Nanobody variants against the bacterial UPF0311 protein A3D94_09180

The starting design was a nanobody (VHH) that the model could not place reliably on its target, the bacterial UPF0311 protein A3D94_09180. All structures here were computed, and every binding outcome was inferred from them rather than measured.

Target sequence: MTDPTLRSSHLFTLTLEVDPNMTDLGETPYGRRRIATVTGGSFEGEELRGSVLPSPGGDWLLLRRDGILQLDVRLTLRTDDGHLVYMSYRGMRHGPAWVIEQLNKGEKVDPSQYYFRSTPWFETSSDKYRFLNRIVCVATGRREPTGPVYEVFQIL

Starting nanobody: DVQLVESGGGLVQAGGSLRLSCAASGFTFNNYDPYWGRQAPGKGREWVSGIIADSSDTAYASSVKGRFTISRDNAKNTLYLQMNNLKPEDTALYYCARAKVIDYGGVETYWGQGTQVTVSS

Predicted complex (target, then binder):
């Protein structure tokens, strides 16, 4: 038998607007905790598109002692035809120190040079978009000058 | 006491080769992501090539991929850069660095003094 493969289909591209002023709890027993407010954004894909509601939304970041950044994000999406979708994801970002150094300086970095991955979950009462309640997703992330961008894929 | 000492630079004709060395003391590379960078006259620093600390994975800037090869010898605590098919635009001060991702996604970096590479046309 051939090696197992994972089939996926692109669901949408998510672009977030994040308030640069984070709440910093400092070092806790779990790591360093920072909380970022998501102030808006947009998503676009073949099946659905729309905006990210400006409130409530946020990322409860954890900076681990080993340098890995863990994400814990909760968002509300509104489709262009008026349906509401709750989206949440956990993820992580890490990479070689020279990549992280470049990102910290605001330099453009090829996303293939770092690891930025997450596992989105969806919840909606929409009849039109109810398939979102029945799928498992993965996403890749990248840093852009305007904010983080995610490519979200459903596992088939 | 942390030291990075580069050597192996010099003057070479276009198409030629040089091998740079970076001897480290006062620390081991095991916990760091070592890399080579360069700075051409009148330009900012440019990352050239690096090695991920806990694997053999290597990475290269597009301008040098296929021509330069980074390697290291952990027993000698030394980082190398083999530079082949050199071009005049490769002329720069080449420096090695050690870097580590720290709390808050910050990066702690220590630089060597550098070794000059000059490629004549």
């Amino acid at each position: 038998m051939t090696d197992p493969t994972l089939r996926s289909s692109h669901l949408f591209t998510l672009t977030l607007e994040v308030d640069p002023n984070m709440t910093d709890l400092g070092e806790t027993p779990y790591g360093r905790r920072r909380i970022a407010t998501v102030t808006g954004g947009s998503f676009e894909g073949e099946e659905l598109r729309g905006s990210v509601l400006p409130s409530p939304g946020g990322d409860w970041l954890l900076l681990r002692r080993d340098g890995i950044l863990q994400l814990d994000v909760r968002l509300t999406l509104r489709t262009d035809d008026g349906h509401l979708v709750y989206m949440s994801y956990r993820g992580m970002r890490h990479g070689p120190a020279w990549v992280i150094e470049q990102l910290n300086k605001g330099e453009k970095v090829d996303p293939s040079q770092y690891y930025f991955r997450s596992t989105p979950w969806f919840e909606t009462s929409s009849d039109k978009y109810r398939f979102l309640n029945r799928i498992v997703c993965v996403a890749t992330g990248r840093r852009e000058p305007t904010g983080p961008v995610y490519e979200v894929f459903q596992i088939l | 006491d942390v030291q990075l000492v580069e050597s192996g630079g010099g003057l070479v004709q276009a198409g030629g080769s040089l091998r740079l060395s970076c001897a480290a003391s006062g620390f081991t590379f095991n916990n760091y992501d070592p890399y080579w960078g360069r700075q051409a006259p009148g330009k900012g620093r440019e990352w050239v090539s690096g090695i991920i600390a806990d694997s053999s994975d290597t990475a290269y800037a597009s301008s040098v991929k296929g021509r330069f090869t980074i390697s290291r010898d952990n027993a000698k605590n030394t980082l190398y850069l083999q530079m082949n098919n050199l071009k005049p635009e490769d002329t720069a001060l080449y420096y090695c660095a050690r870097a580590k991702v720290i709390d808050y996604g910050g990066v702690e970096t220590y630089w060597g003094q550098g070794t000059q590479v000059t490629v004549s046309s």

Numbering runs sequentially along each chain and follows no antibody scheme. All mutations were in the nanobody, whose binding loops are CDR1, CDR2 and CDR3. Each variant was built on and compared with the baseline, the best design up to that point.

1. Combining p.Ile52Val in CDR2 with p.Tyr104Lys and p.Gly105Trp in CDR3 gave a variant expected to be a weaker binder. Neither it nor the start had a dependable pose, so contacts could not explain the difference.

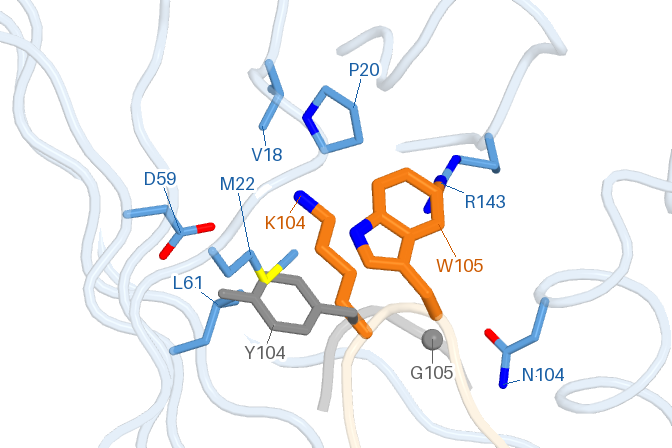
The p.Tyr104Lys and p.Gly105Trp mutations, with the old binder laid onto the new pose, old side chains gray, new ones orange, and target residues including Met22, Asp59 and Leu61 blue. The close-ups each come from a single predicted structure, whose polar contacts are dashed; the text counts only contacts that most of the models share.

2. With p.Tyr35Val in CDR1, p.Ile51Trp in CDR2 and p.Gly106Thr in CDR3, the nanobody was less likely to bind, by the model. Its placement stayed uncertain, and no one mutation could be blamed.

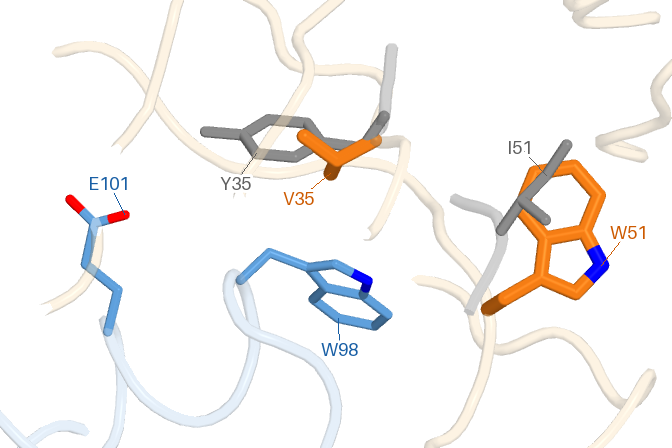
The p.Tyr35Val and p.Ile51Trp mutations with target Trp98 and Glu101.

3. On its own, p.Tyr35Ile was also expected to weaken binding. There was again no reliable interface to inspect, but the result suggested that a branched aliphatic side chain could not replace tyrosine's ring and hydroxyl. The start remained the baseline.

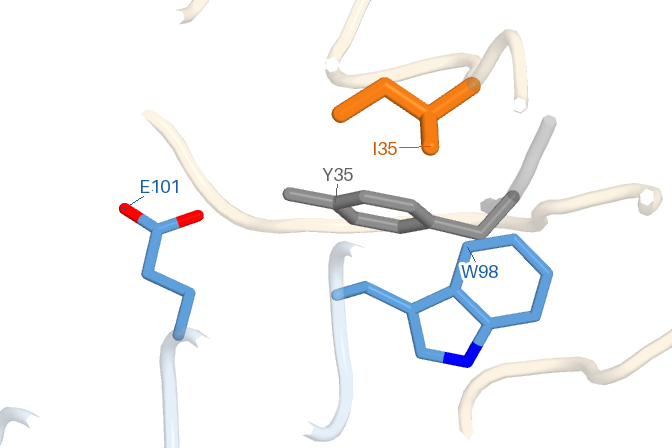
The p.Tyr35Ile mutation with target Trp98 and Glu101.

4. The pair p.Asp57Phe in CDR2 and p.Thr109Arg in CDR3 was expected to make a stronger binder, which became the baseline. A credible pose appeared, with Phe57 resting against target Pro96, Trp98 and Gln113. Arg109 formed a salt bridge with target Glu101, though it also lay near the target's similarly charged Lys105. A phenyl ring plausibly suited the proline and tryptophan surface better than a carboxylate, but this variant did not separate the two mutations.

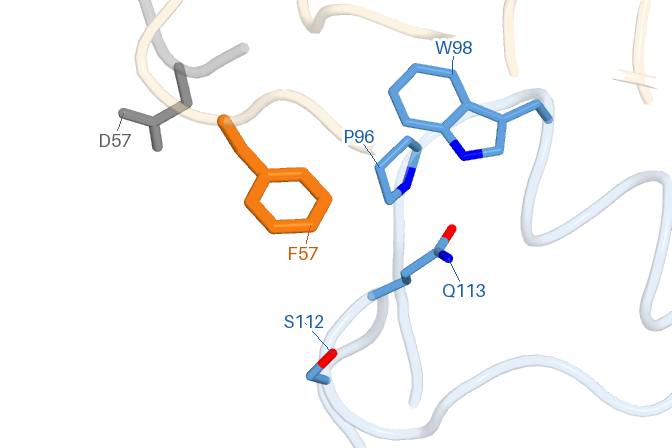
The p.Asp57Phe mutation with target Pro96, Trp98, Ser112 and Gln113.

5. Together, p.Tyr35Pro in CDR1 and p.Lys100Ser and p.Val101Ile in CDR3 made binding far less likely, by the model. In the baseline, Tyr35 lay against target Trp98 and hydrogen-bonded to Glu101, Lys100 grazed target Ala97, and Val101 met target Gly67, Ala97 and Ile100. The variant had no settled pose. Proline lacks tyrosine's aromatic ring and hydroxyl and restricts the backbone, making it a reasonable but unproven suspect.

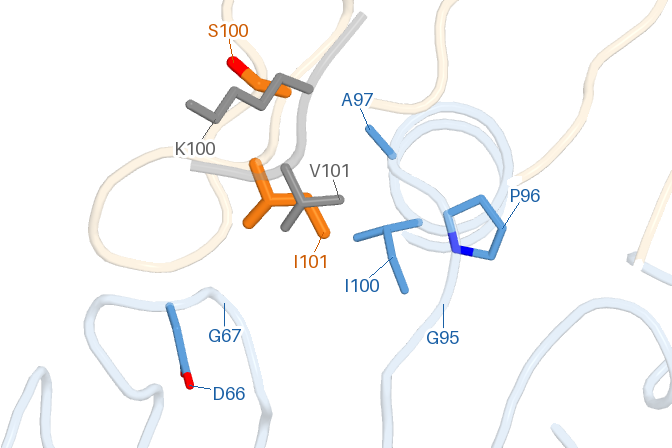
The p.Val101Ile and p.Lys100Ser mutations with target residues including Gly67, Ala97 and Ile100.

6. A variant carrying p.Ile51Pro in CDR2 and p.Asp103Leu in CDR3 was expected to be a much weaker binder. Ile51 had only brushed target Trp98, while Asp103 had leaned on target Arg65, and now the model could not place the nanobody with confidence. Proline may have distorted the base of CDR2, or leucine may have been a poor neighbour for arginine.

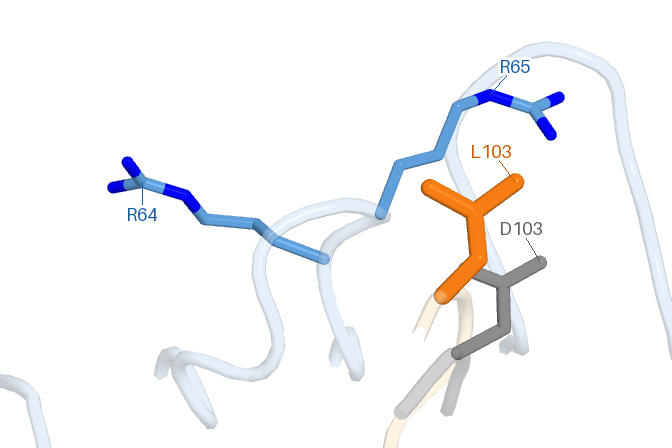
The p.Asp103Leu mutation with target Arg64 and Arg65.

7. The CDR3 mutations p.Asp103Asn, p.Gly105Asp and p.Val107Thr left the nanobody far less likely to bind, by the model. Previously, Asp103 touched target Arg65, the Gly105 backbone hydrogen-bonded to target Asn104, and Val107 sat against target Ile100 and Glu101. The pose became unreliable, perhaps because the loop needed glycine's flexibility or valine's nonpolar contact with the target helix.

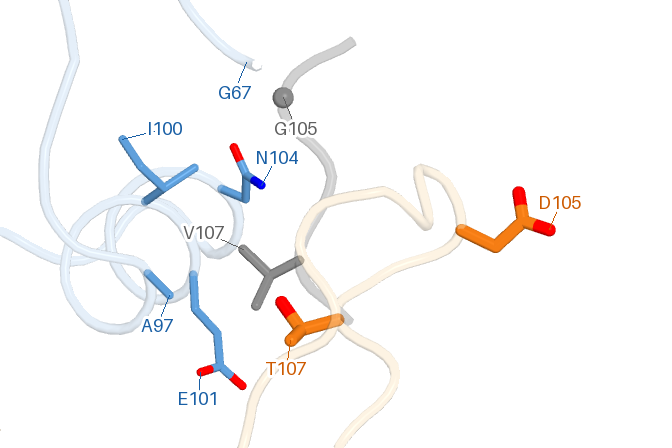
The p.Val107Thr and p.Gly105Asp mutations, laid onto the earlier pose, with target residues including Ile100, Glu101 and Asn104.

8. Taken alone, p.Asp103Asn was expected to leave binding about the same, and it was not kept. Asparagine contacted target Arg65 as aspartate had. The negative charge therefore seemed dispensable, which pointed to the mutations at 105 or 107 as the likelier problem in variant 7.

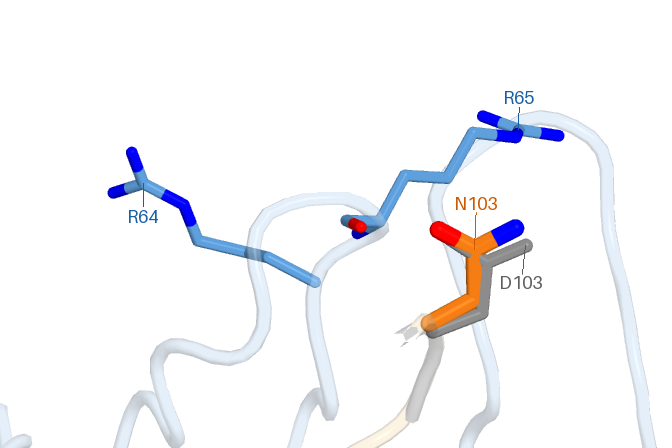
The p.Asp103Asn mutation with target Arg64 and Arg65.

9. With p.Val101Ile and p.Arg109Thr in CDR3, the nanobody was more likely to bind, by the model, and both entered the baseline. Ile101 kept valine's contacts with target Ala97 and Ile100 but lost Gly67. Thr109 replaced the salt bridge to target Glu101 with a hydrogen bond, possibly also relieving repulsion from target Lys105. The pose survived the return to threonine, suggesting that Phe57 had been the useful part of variant 4.

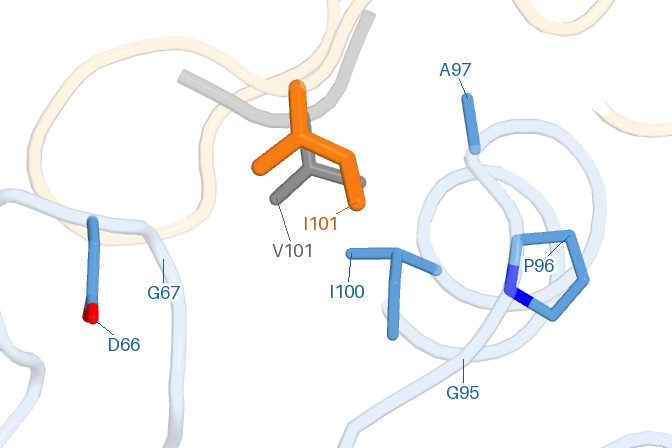
The p.Val101Ile mutation with target residues including Gly67, Ala97 and Ile100.

10. The single CDR1 mutation p.Pro34Ala was expected to give a stronger binder and was carried forward. Both proline and alanine made only glancing contact with target Trp98, but the nanobody's Val107 gained a contact with target Ala97. The benefit may have been indirect, with a less constrained backbone letting the loops settle differently.

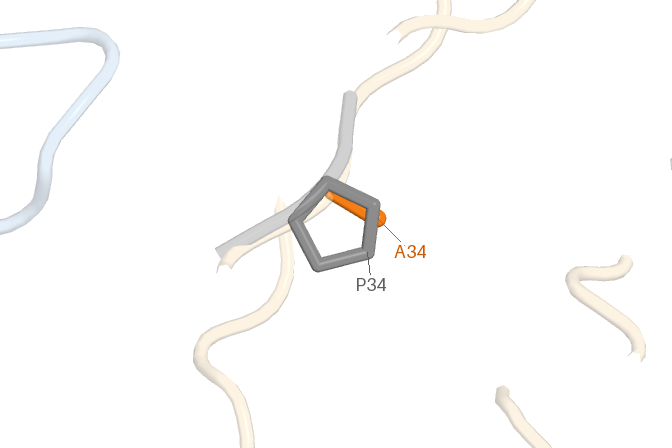
The p.Pro34Ala mutation, with no target residue close enough to be drawn.

11. Introducing p.Ile51Leu, p.Tyr104Ile and p.Thr109Phe made binding much less likely, by the model. Tyr104 had nestled among target Glu27, Gly31, Arg32, Leu63, Arg64 and Arg65, with a backbone-to-backbone hydrogen bond to Arg64 and another hydrogen bond to Arg65. Ile51 had skimmed target Trp98, and Thr109 had hydrogen-bonded to target Glu101. No trustworthy pose remained. Isoleucine probably could not cover tyrosine's broad footprint, and phenylalanine lacks threonine's hydroxyl, but the effects could not be separated.

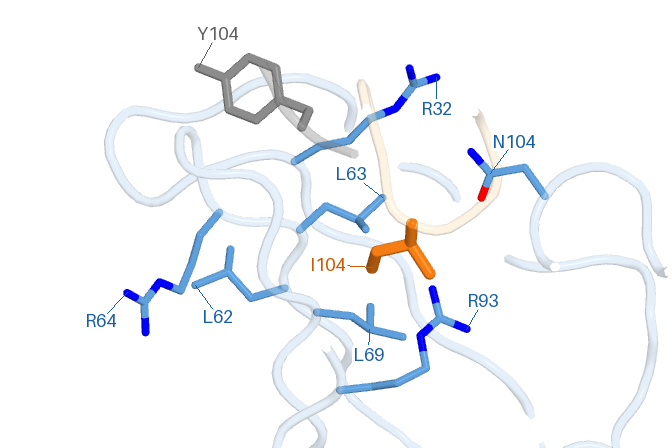
The p.Tyr104Ile mutation, laid onto the earlier pose, with target residues including Arg32, Leu63 and Arg64.

12. The variant with p.Ile51Leu in CDR2 and p.Ile102Leu in CDR3 was expected to be a far weaker binder. Its placement was uncertain, although Ile51 had only just reached target Trp98, and Ile102 target Arg65 and Gly67. Such light contacts did not explain the drop. Isoleucine branches closer to the backbone than leucine, which may have helped shape either loop.

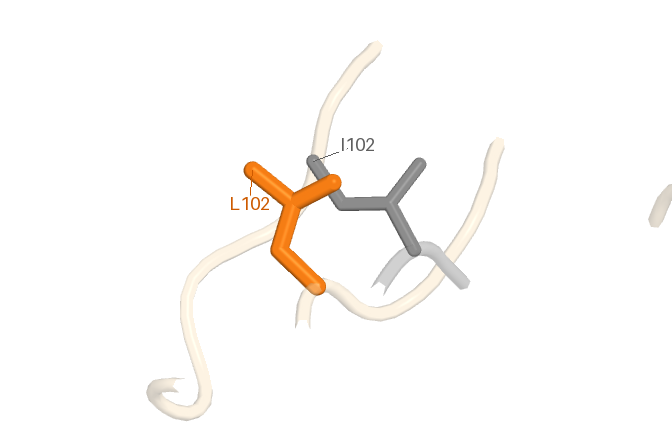
The p.Ile102Leu mutation, with no target residue near enough to appear.

13. By itself, p.Ile51Asn made the nanobody far less likely to bind, by the model. Asparagine still grazed target Trp98, but the nanobody's framework Trp47 lost its contact with target Gln113. Every variant that replaced Ile51 had fared worse, so its particular nonpolar shape may have supported neighbouring interface residues from within the nanobody.

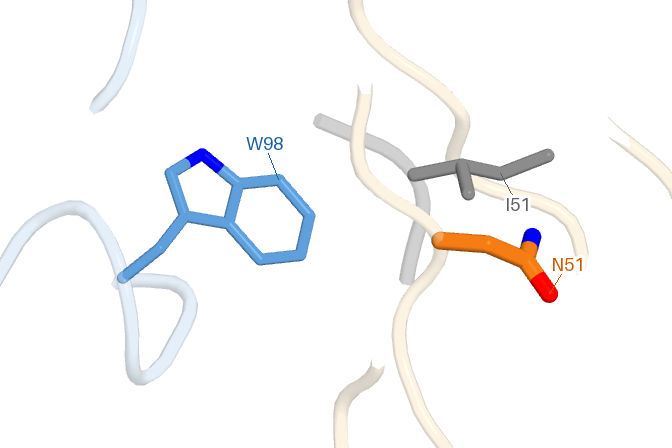
The p.Ile51Asn mutation with target Trp98.

14. Combining p.Ile52Leu, p.Ile102Trp and p.Tyr104Asp was expected to produce a much weaker binder. Ile52 had pressed against target Pro96 and Trp98, Ile102 had lightly touched target Arg65 and Gly67, and Tyr104 had made its extensive contacts around target Arg64. The model found no convincing pose for the variant. Aspartate might seem suited to the target's arginines, but it probably could not replace the ring's packing, and the other mutations may also have contributed.

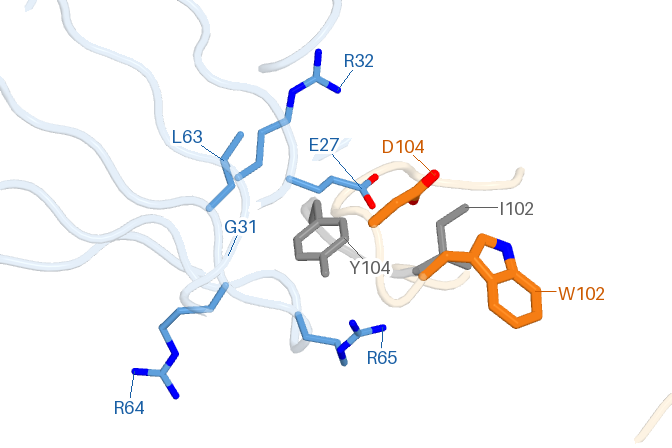
The p.Tyr104Asp and p.Ile102Trp mutations, laid onto the earlier pose, with target residues including Arg32, Arg64 and Arg65.

15. The CDR3 mutations p.Lys100Arg, p.Ile101Val and p.Asp103Lys made binding more likely, by the model, and this variant became the baseline. Arg100 brushed target Ala97 as lysine had, while Val101 regained target Gly67 and kept Ala97 and Ile100. Lys103 stayed against target Arg65 but gave up the salt bridge that Asp103 had made in the preceding baseline. The contacts did not clearly explain the gain, though an acid at 103 again appeared unnecessary.

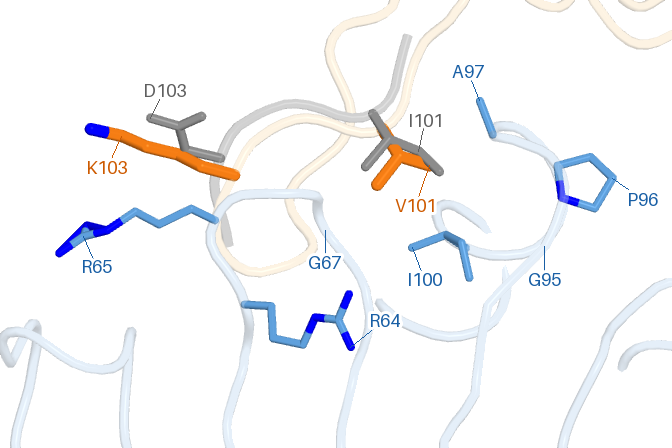
The p.Ile101Val and p.Asp103Lys mutations with target residues including Arg65, Gly67, Ala97 and Ile100.

16. With p.Ile52Trp, p.Lys103Gln and p.Val107Arg, the nanobody was expected to be a far weaker binder. Ile52 had met target Pro96 and Trp98, Lys103 target Arg65, and Val107 target Ala97, Ile100 and Glu101. The pose was no longer well defined, plausibly because tryptophan or arginine crowded a space that had fitted a compact side chain.

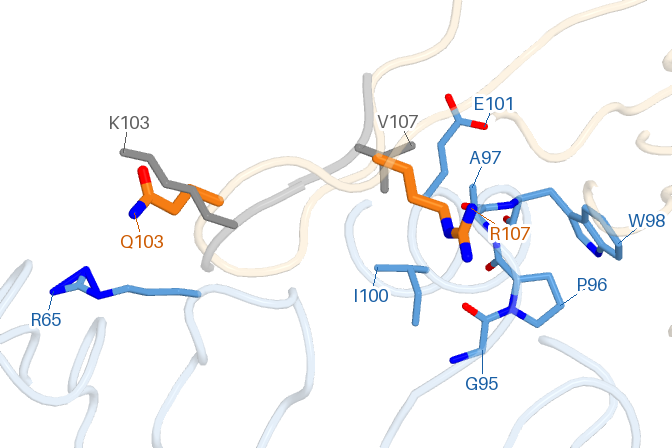
The p.Val107Arg and p.Lys103Gln mutations, laid onto the earlier pose, with target residues including Arg65, Ala97, Ile100 and Glu101.

17. Pairing p.Tyr104Val with p.Gly105Phe in CDR3 made binding much less likely, by the model. Tyr104 had spanned the target patch around Arg32 and Arg64, and the Gly105 backbone had hydrogen-bonded to target Asn104. The variant could not be placed reliably. Shrinking the tyrosine, adding bulk at the glycine, or both may have unseated the loop.

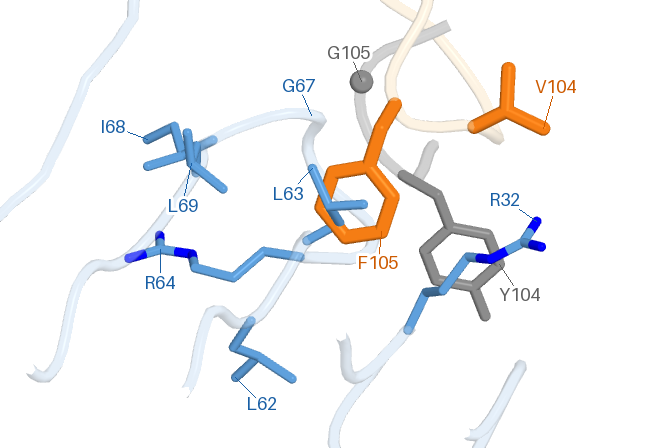
The p.Tyr104Val and p.Gly105Phe mutations, laid onto the earlier pose, with target residues including Arg32, Leu63 and Arg64.

The best design overall was variant 15, which had a confidently modelled interface and was expected to be a far stronger binder than the start. Its net mutations were p.Pro34Ala, p.Asp57Phe, p.Lys100Arg and p.Asp103Lys.

Final nanobody: DVQLVESGGGLVQAGGSLRLSCAASGFTFNNYDAYWGRQAPGKGREWVSGIIADSSFTAYASSVKGRFTISRDNAKNTLYLQMNNLKPEDTALYYCARARVIKYGGVETYWGQGTQVTVSS

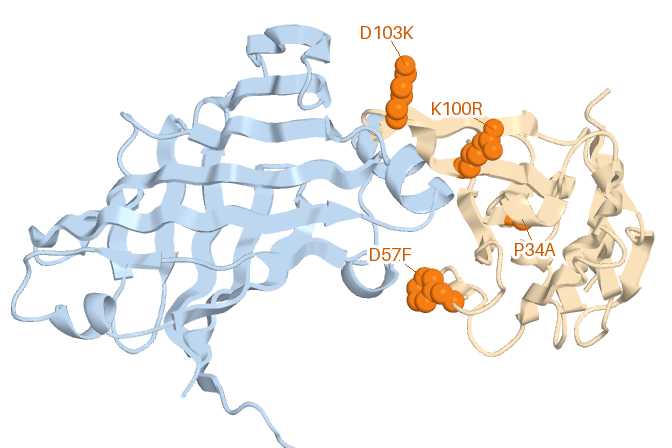
The whole final complex, with the target pale blue, the nanobody pale orange and side chains that differ from the start as orange spheres.

The predictions favored a binder that surrounded target Pro96 and Trp98 with aromatic and nonpolar side chains: Tyr35, Trp47, Ile52 and Phe57, with Ala59 against target Gln113. Hydrogen bonds completed this patch, from Asp33 to the backbone of target Ala97 and from Tyr35 and Thr109 to target Glu101. In CDR3, they favored compact nonpolar residues at 101 and 107 against target Ala97 and Ile100, tyrosine at 104 beside target Arg64 and Arg65, and glycine at 105. Alanine was preferred to proline at 34, while 103 accepted polar residues of differing charge.

The predictions argued against replacing Tyr35 or Ile51, despite the latter's minimal contact. On the less direct evidence of combined mutations, they also favored keeping Ile52 and Ile102, and avoiding smaller residues at 104, any side chain at 105, and polar or bulky residues at 107.